Designing a minibinder against ferredoxin

Ferredoxin target: MADKSNKLSENVPGPYYVDEECIGCEVCVDTAPDNFKMAEDGTHAYVYKQPENDSEKELSEESLASCPVDAIGNDG

Starting minibinder: SGGEKRRLLRRVQKALEGGLGMLMPYFHKKLKKIVKKAKTEEEAERLMKKIKDKYAKYIRKNLEPDVADYMVKMLEMEEELNKRLFREKIEAES

Predicted complex (target, then binder):
């Protein structure tokens, strides 16, 4: 389960965030490209836009569920 | 001893068949992307080490020390291969 006390500073404010456990696998960016993006050096992802509609929310939840290291939370 | 080594390798295989086994293809893909996109040897090695360290940290957190050490050694071997591939690539381009 992701830990909001360790969320990455690049996340915009809101319920969804990526924490320090992120290994840079890019699954979340592939799943929810409207909400997640990779850092410039490719080492981690972060939330650049909070979900604005039901489709983005559904894909953001799928990203959370699919993260292999459980680094994505929605309790931010 | 050979019996203890066989027991260790069986435990490593079991870990690879579980959820942690999915990390190895992601690690491989990330290193290949670094070889393709990095501009300098220093950048490639820095990023490969950073990625390897992230994967190793997760592996050590989730496995017994001896199994984790074995899997981290697998990451290190792949890291060294990709460093060599990057050097060969930039030498061919020069």
């Amino acid at each position: 389960m992701a830990d909001k006390s360790n969320k990455l500073s690049e996340n915009v404010p809101g319920p969804y965030y990526v924490d320090e456990e992120c290994i840079g696998c890019e699954v979340c960016v592939d799943t929810a490209p409207d909400n997640f993006k990779m850092a410039e050096d490719g080492t981690h992802a972060y939330v650049y836009k909070q979900p604005e509609n039901d489709s983005e929310k559904e894909l953001s939840e799928e990203s959370l569920a699919s993260c292999p290291v459980d680094a994505i939370g929605n309790d931010g | 001893s050979g019996g203890e080594k066989r027991r260790l390798l069986r435990r490593v295989q079991k870990a690879l068949e579980g959820g942690l086994g999915m990390l190895m293809p992601y690690f491989h893909k990330k290193l290949k992307k670094i070889v393709k996109k990095a501009k300098t040897e220093e950048e490639a090695e820095r990023l490969m080490k950073k990625i390897k360290d992230k994967y190793a940290k997760y592996i050590r957190k989730n496995l017994e020390p001896d199994v984790a050490d074995y899997m981290v050694k697998m990451l290190e071997m792949e890291e060294e291969l990709n460093k060599r591939l990057f050097r060969e690539k930039i030498e061919a381009e020069s």

All structures and binding effects here are computed estimates that only experiments could confirm.

The starting design is the initial template. Its Lys50, on the third helix, forms a salt bridge with target Asp41 and rests against target Thr43. True or false: the substitution K50V is predicted to boost affinity. True, and by a large margin. Val50 gives up the salt bridge but keeps Thr43, while binder Lys54 gains contact with target Ile23 and binder Ile51 loses Thr43. A compact, nonpolar side chain probably suits the threonine better than a long, flexible lysine. K50V is carried into the template.

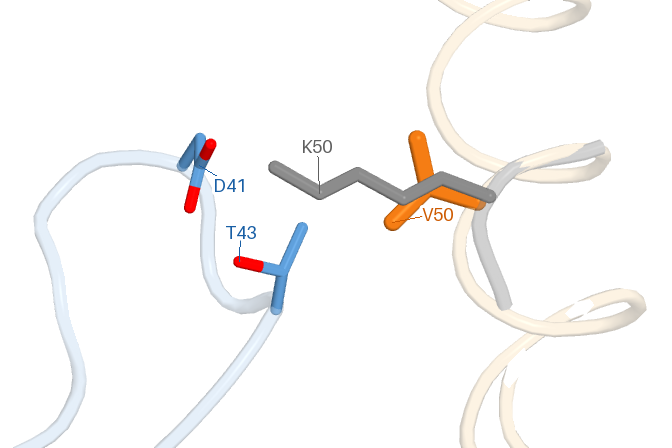
K50V beside target Asp41 and Thr43, with the old side chain in gray, the new one in orange and target residues in blue. Throughout, dashed lines are the polar contacts of just the one model drawn; the text goes by what most predictions agree on, which may be fewer bonds.

Binder Tyr58, further along that helix, lies against target Val69. Could you say whether Y58K is a favourable substitution in the model? No, it is unfavourable. Lys58 still reaches Val69 and adds a salt bridge with target Glu21, but an exposed ion pair may not repay the loss of a ring beside the valine. The template keeps Tyr58.

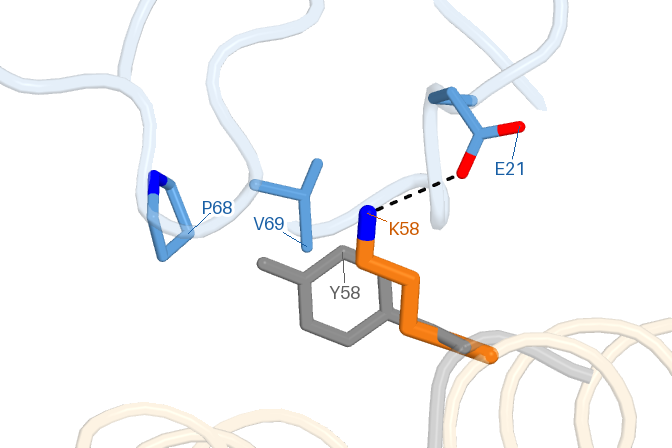
Y58K with target Glu21, Pro68 and Val69.

On the binder's second helix, Lys30 hydrogen-bonds to the backbone of target Gly24 and Gly42, lies against Gly24 and pairs with target Glu26. Is predicted binding gained or reduced with K30H? It is sharply reduced. His30 retains the Gly24 packing and the Gly42 bond, and binder Ile51 regains Thr43, but the Gly24 bond and the salt bridge disappear. Histidine, shorter and mostly uncharged, apparently cannot serve all three partners, and Lys30 stays.

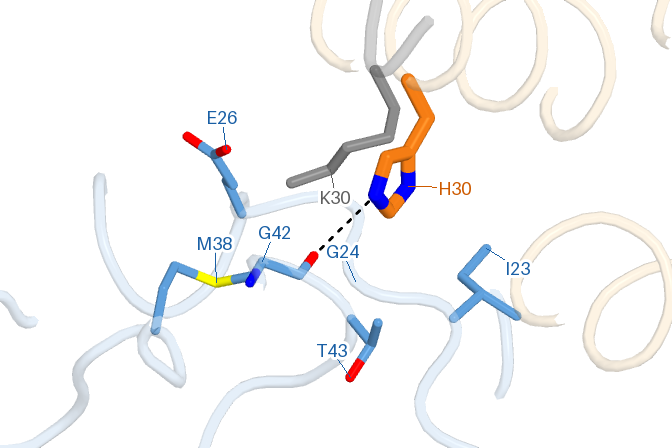
K30H among target residues including Gly24, Glu26 and Gly42.

The next candidate, Y58H, alters the binder tyrosine that covers target Val69. Which bin does the prediction put it in: stronger binder, weaker binder or no change? Stronger binder. His58 touches the same valine and adds no partner, so the contacts do not explain the gain. A smaller polar ring may simply fit this spot more comfortably. His58 joins Val50 in the template.

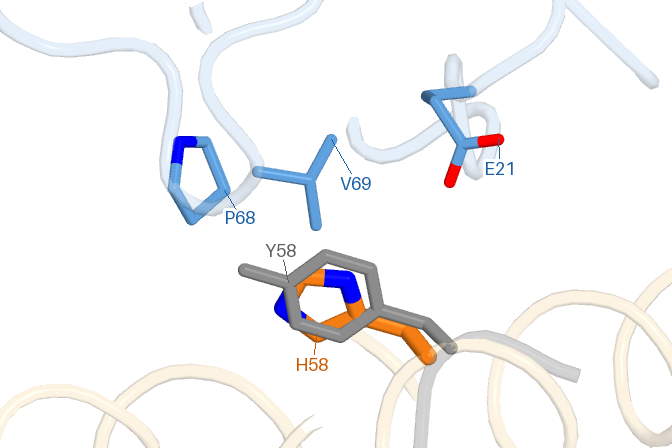
Y58H near target Glu21, Pro68 and Val69.

Leu47, on the binder's third helix, sits against target Asp41. Is L47N predicted to strengthen or weaken binding? To weaken it. Asn47 only grazes Asp41 and Thr43, although binder Ile51 picks up Thr43. Leucine's nonpolar bulk seems to fit this target loop better than a small amide, and it is retained.

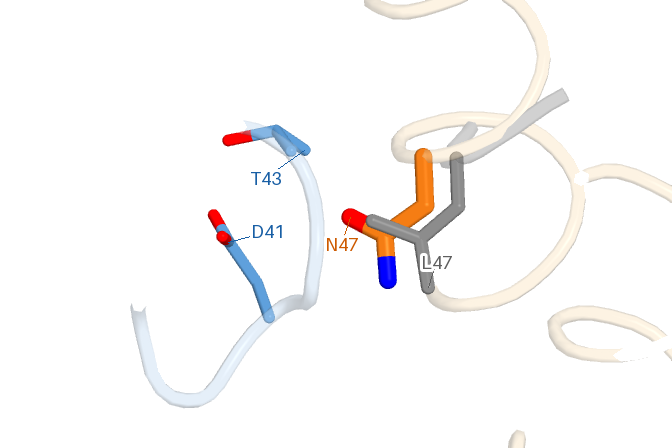
L47N beside target Asp41 and Thr43.

Binder Leu20 and Pro25, both in the second helix, make no lasting contact with the target. True or false: L20M/P25L raises the computed affinity. True. Neither new residue makes lasting contact either, so the benefit is presumably indirect. Replacing a proline could steady the helix that carries binder Tyr26 and Lys30, but the two substitutions cannot be credited separately. Both enter the template.

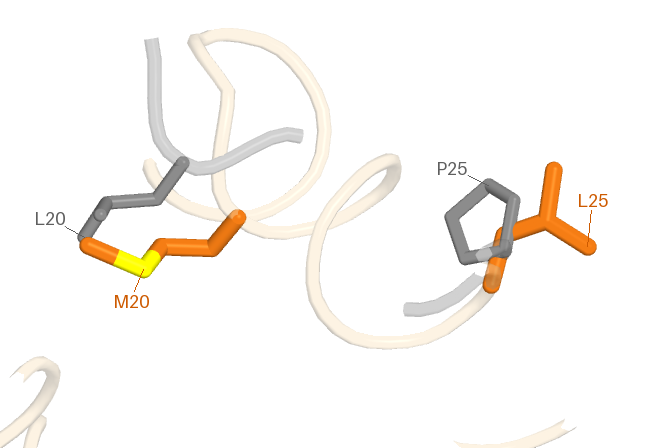
L20M/P25L, with no target residue close enough to be drawn.

Binder Lys54 hydrogen-bonds to the backbone of target Cys22 and touches target Ile23 and Thr43, while its neighbour Tyr55 also leans on that isoleucine. Would K54Y/Y55R be a favourable change in the model? No, it is very unfavourable, and the candidate cannot be placed reliably on the target. Removing the lysine's amine and putting a charge beside the nonpolar isoleucine could each do harm. Neither substitution is kept.

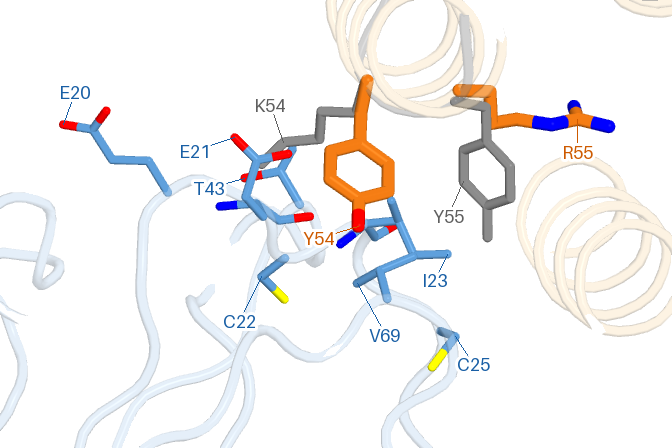
K54Y/Y55R laid onto the template's pose, near target residues including Cys22, Ile23 and Thr43.

The template's His58 rests on target Val69. Is modelled binding gained or reduced with H58Q? Neither; it is about the same. Gln58 keeps Val69 and hydrogen-bonds to target Glu21, and binder Tyr55 gains a bond to the backbone of target Ile23. The added bonds may merely replace ones made with water. A ring is evidently not essential here, and a medium-sized, largely neutral polar side chain seems sufficient. The template keeps His58.

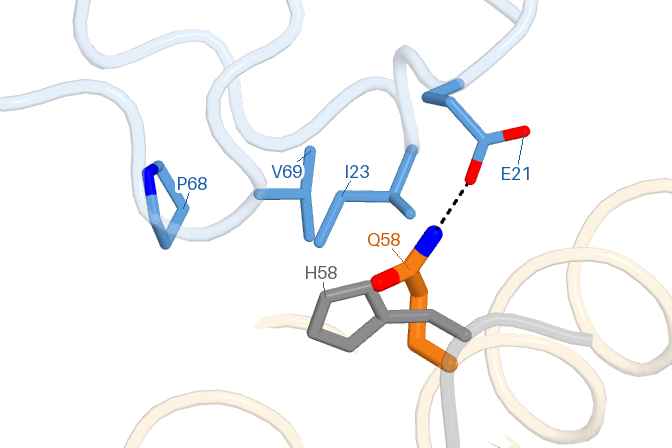
H58Q with target Glu21, Ile23, Pro68 and Val69.

Binder Val50 sits against target Thr43. Sort V50G by its predicted effect: stronger binder, weaker binder or no change. It is a much weaker binder. Gly50 hardly reaches Thr43, and the salt bridge from binder Lys57 to target Glu21 is lost. Glycine offers no side chain and tends to loosen helices, which suggests that valine contributes packing of its own beyond removing the original lysine. Val50 stays.

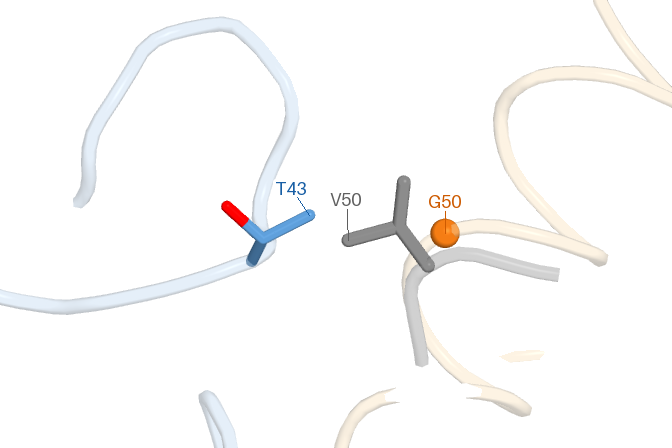
V50G beside target Thr43.

Binder Lys33, on the second helix, lies along target Glu26 and forms a salt bridge with it, while binder Tyr55 covers target Ile23. Is K33Y/Y55W predicted to strengthen or weaken binding? To weaken it greatly, with no dependable bound arrangement emerging. Tyrosine cannot replace the lysine's charge, and tryptophan may be too bulky for its place, but either could be responsible. The template is unchanged.

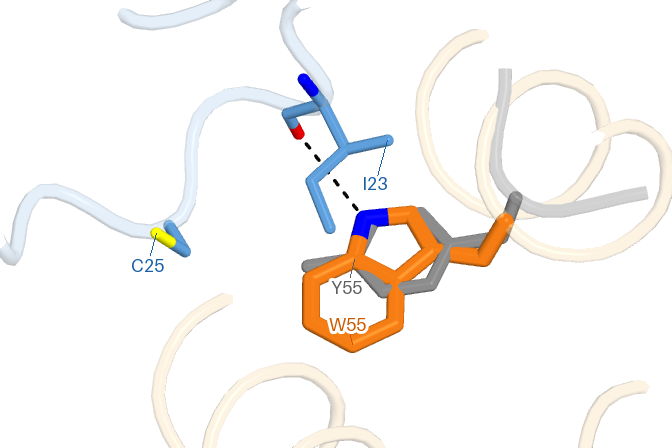
The Y55W substitution with target Ile23 and Cys25.

Binder Lys30 links the backbone of target Gly24 and Gly42 with the carboxylate of target Glu26. True or false: K30R is expected to boost affinity. False; the computed affinity goes down. Arg30 keeps both backbone bonds and the salt bridge, but packs against Glu26 instead of Gly24. Binder Lys33 gains a salt bridge with target Asp30, while binder Leu47 loses Asp41 and binder Lys57 loses Glu21. Retaining the charge probably makes arginine less harmful than histidine, but its broader tip may shift the binder. Lys30 remains.

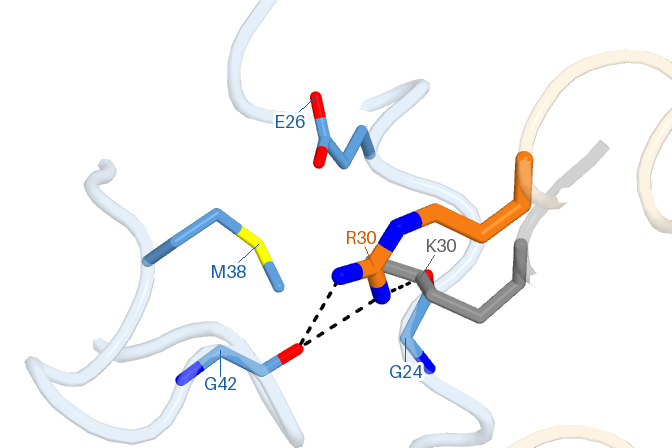
K30R with target Gly24, Glu26, Met38 and Gly42.

Leu23, on the binder's second helix, only brushes target Ile23, Pro68 and Val69. Binder Lys54 bonds to the backbone of target Cys22 and touches target Ile23 and Thr43. Could you say whether L23M/K54R is predicted to be favourable? No, it is strongly unfavourable. Met23 settles more firmly on the target's Ile23 and Val69, but Arg54 trades all the lysine's contacts for a bond to the Thr43 backbone. That trade is a plausible cause, though the pair leaves it unproven. Neither is adopted.

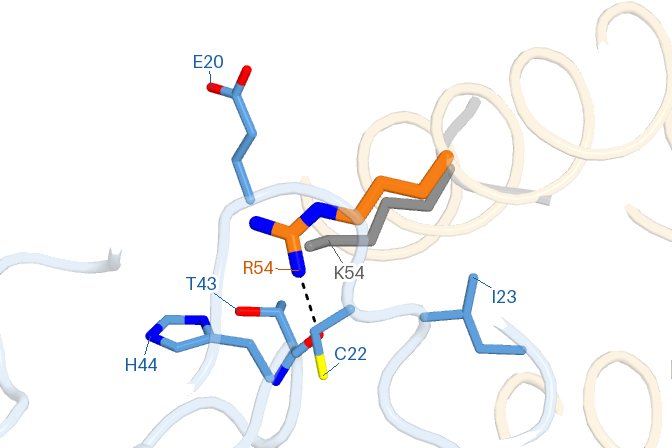
The K54R substitution among target residues including Cys22, Ile23 and Thr43.

On the binder's third helix, Ile51 touches target Thr43 and His58 touches target Val69. Is predicted binding gained or reduced with I51K/H58V? It is greatly reduced, and the model finds no convincing way to seat the binder. Lysine may bring charge into a snug packing site, and valine may be too short at position 58, but their effects cannot be separated. The template stands.

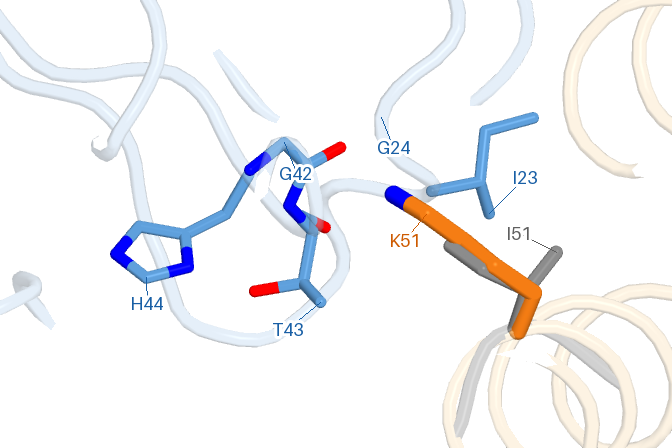
The I51K substitution laid onto the template's pose, near target residues including Ile23, Gly42 and Thr43.

Binder Tyr26 spreads over target Cys25, Val27 and Pro68, and nearby binder Leu23 lightly touches target Ile23, Pro68 and Val69. Where does the prediction sort L23K/Y26K: stronger binder, weaker binder or no change? It is a far weaker binder, whose position on the target is uncertain. Together the substitutions remove an aromatic ring and set two charges against a nonpolar patch, which probably costs both packing and favourable contact with water. Both are dropped.

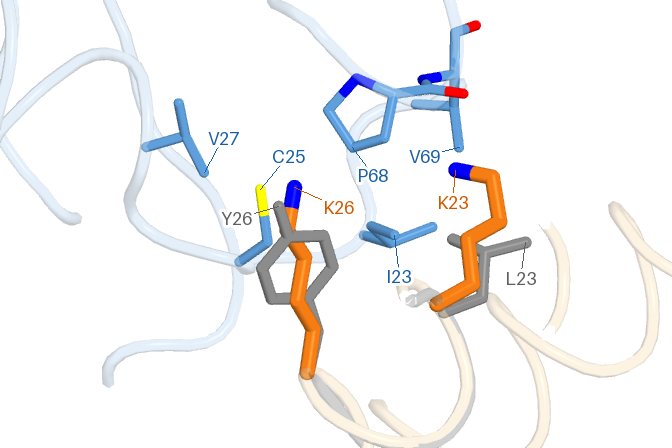
L23K/Y26K laid onto the template's pose, with target Ile23, Cys25, Val27, Pro68 and Val69.

Binder Tyr55 lies against target Ile23. Is Y55T predicted to strengthen or weaken binding? To weaken it substantially. Thr55 scarcely meets the isoleucine, and binder Lys54 loses its contact with target Thr43. Threonine is likely too short to supply the ring's cover. This lone substitution shows that position 55 matters in the model, so it may also have contributed in the pairs containing arginine or tryptophan there. Tyr55 stays.

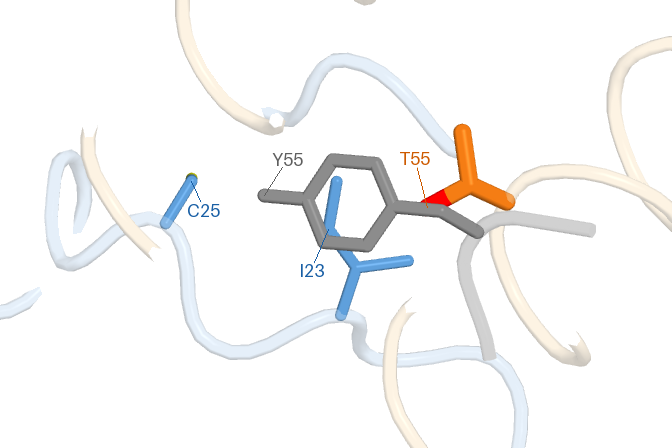
Y55T beside target Ile23 and Cys25.

Binder Leu47 rests against the acidic target residue Asp41. True or false: L47K would increase the modelled affinity. False; it falls steeply. Lys47 forms no salt bridge and only skims Asp41. As with asparagine, the likely problem is the loss of leucine's fit, and an opposite charge nearby does not guarantee an ion pair. The template keeps Leu47.

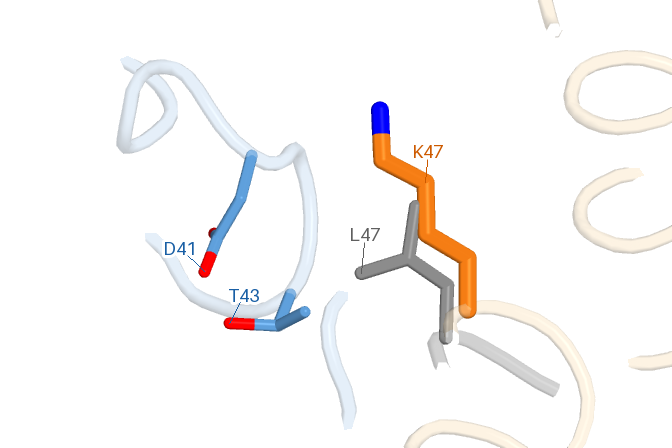
L47K with target Asp41 and Thr43.

Binder Ile51 packs against target Thr43. Is I51A a favourable substitution for predicted binding? No, it is very unfavourable. Ala51 has no stable target contact. Binder Tyr26 also loses Cys25, Leu47 loses Asp41 and Lys57 loses Glu21, although binder Lys33 gains a salt bridge with target Asp30. Losses on both helices suggest that isoleucine's bulk helps seat the whole binding face. Ile51 is retained.

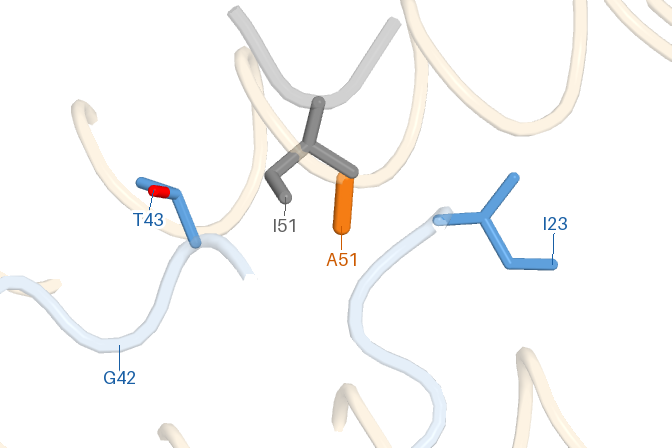
I51A near target Ile23, Gly42 and Thr43.

Binder Lys30 engages target Gly24, Gly42 and Glu26, and binder Leu47 lies on target Asp41. Is computed binding gained or reduced with K30R/L47I? It is heavily reduced. Arg30 again keeps the backbone bonds and salt bridge, and binder Lys57 again loses Glu21, while Ile47 only glances off target Asp41 and Gly42. Since K30R alone costs less, isoleucine probably adds to the damage, perhaps because it branches closer to the backbone than leucine. Neither is carried forward.

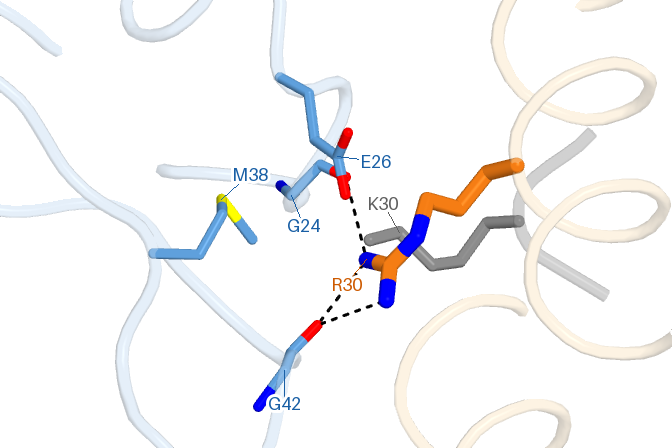
The K30R substitution with target Gly24, Glu26, Met38 and Gly42.

The best design overall is the template carrying L20M/P25L/K50V/Y58H. It is predicted to bind far better than the starting design, with a confidently modelled interface.

Final minibinder: SGGEKRRLLRRVQKALEGGMGMLMLYFHKKLKKIVKKAKTEEEAERLMKVIKDKYAKHIRKNLEPDVADYMVKMLEMEEELNKRLFREKIEAES

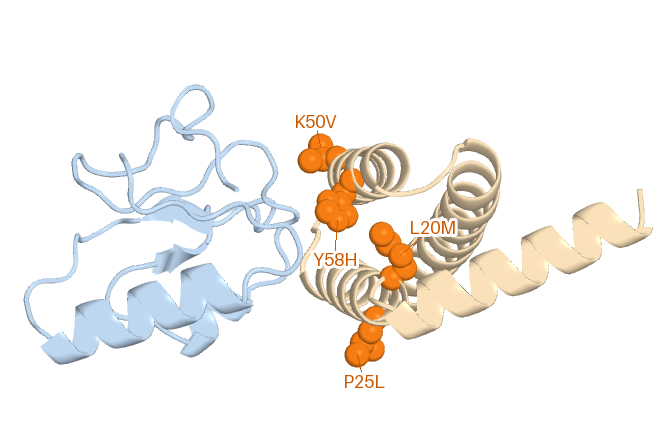
The final complex, with the target in pale blue, the binder in pale orange and side chains that differ from the start as orange spheres.

The predictions favour a binder that fits closely against ferredoxin's loops. On the third helix, that means Leu47 against target Asp41, compact Val50 and bulky Ile51 against target Thr43, and aromatic Tyr55 over target Ile23. Position 58, beside target Val69, does best with histidine or glutamine. On the second helix, Tyr26 covers the nonpolar patch of target Cys25, Val27 and Pro68, and the Met20 and Leu25 pair seems to help from outside the interface.

The favoured positive charges are precisely placed. Binder Lys30 serves two target backbone sites and Glu26 at once, and neither histidine nor arginine matches it. Binder Lys33 also pairs with Glu26, Lys54 bonds to the target's Cys22 backbone, and Lys57 and Lys61 meet target Glu21. Support for keeping Tyr26, Lys33 and Lys54 comes only from paired substitutions, and Lys57 and Lys61 are never varied.

The predictions discourage shrinking the packing residues at positions 50, 51 and 55, replacing Leu47, and adding lysine merely because an acid is close. At positions 50 and 58, a well-fitted neutral side chain is predicted to bind better than a lysine that makes a salt bridge.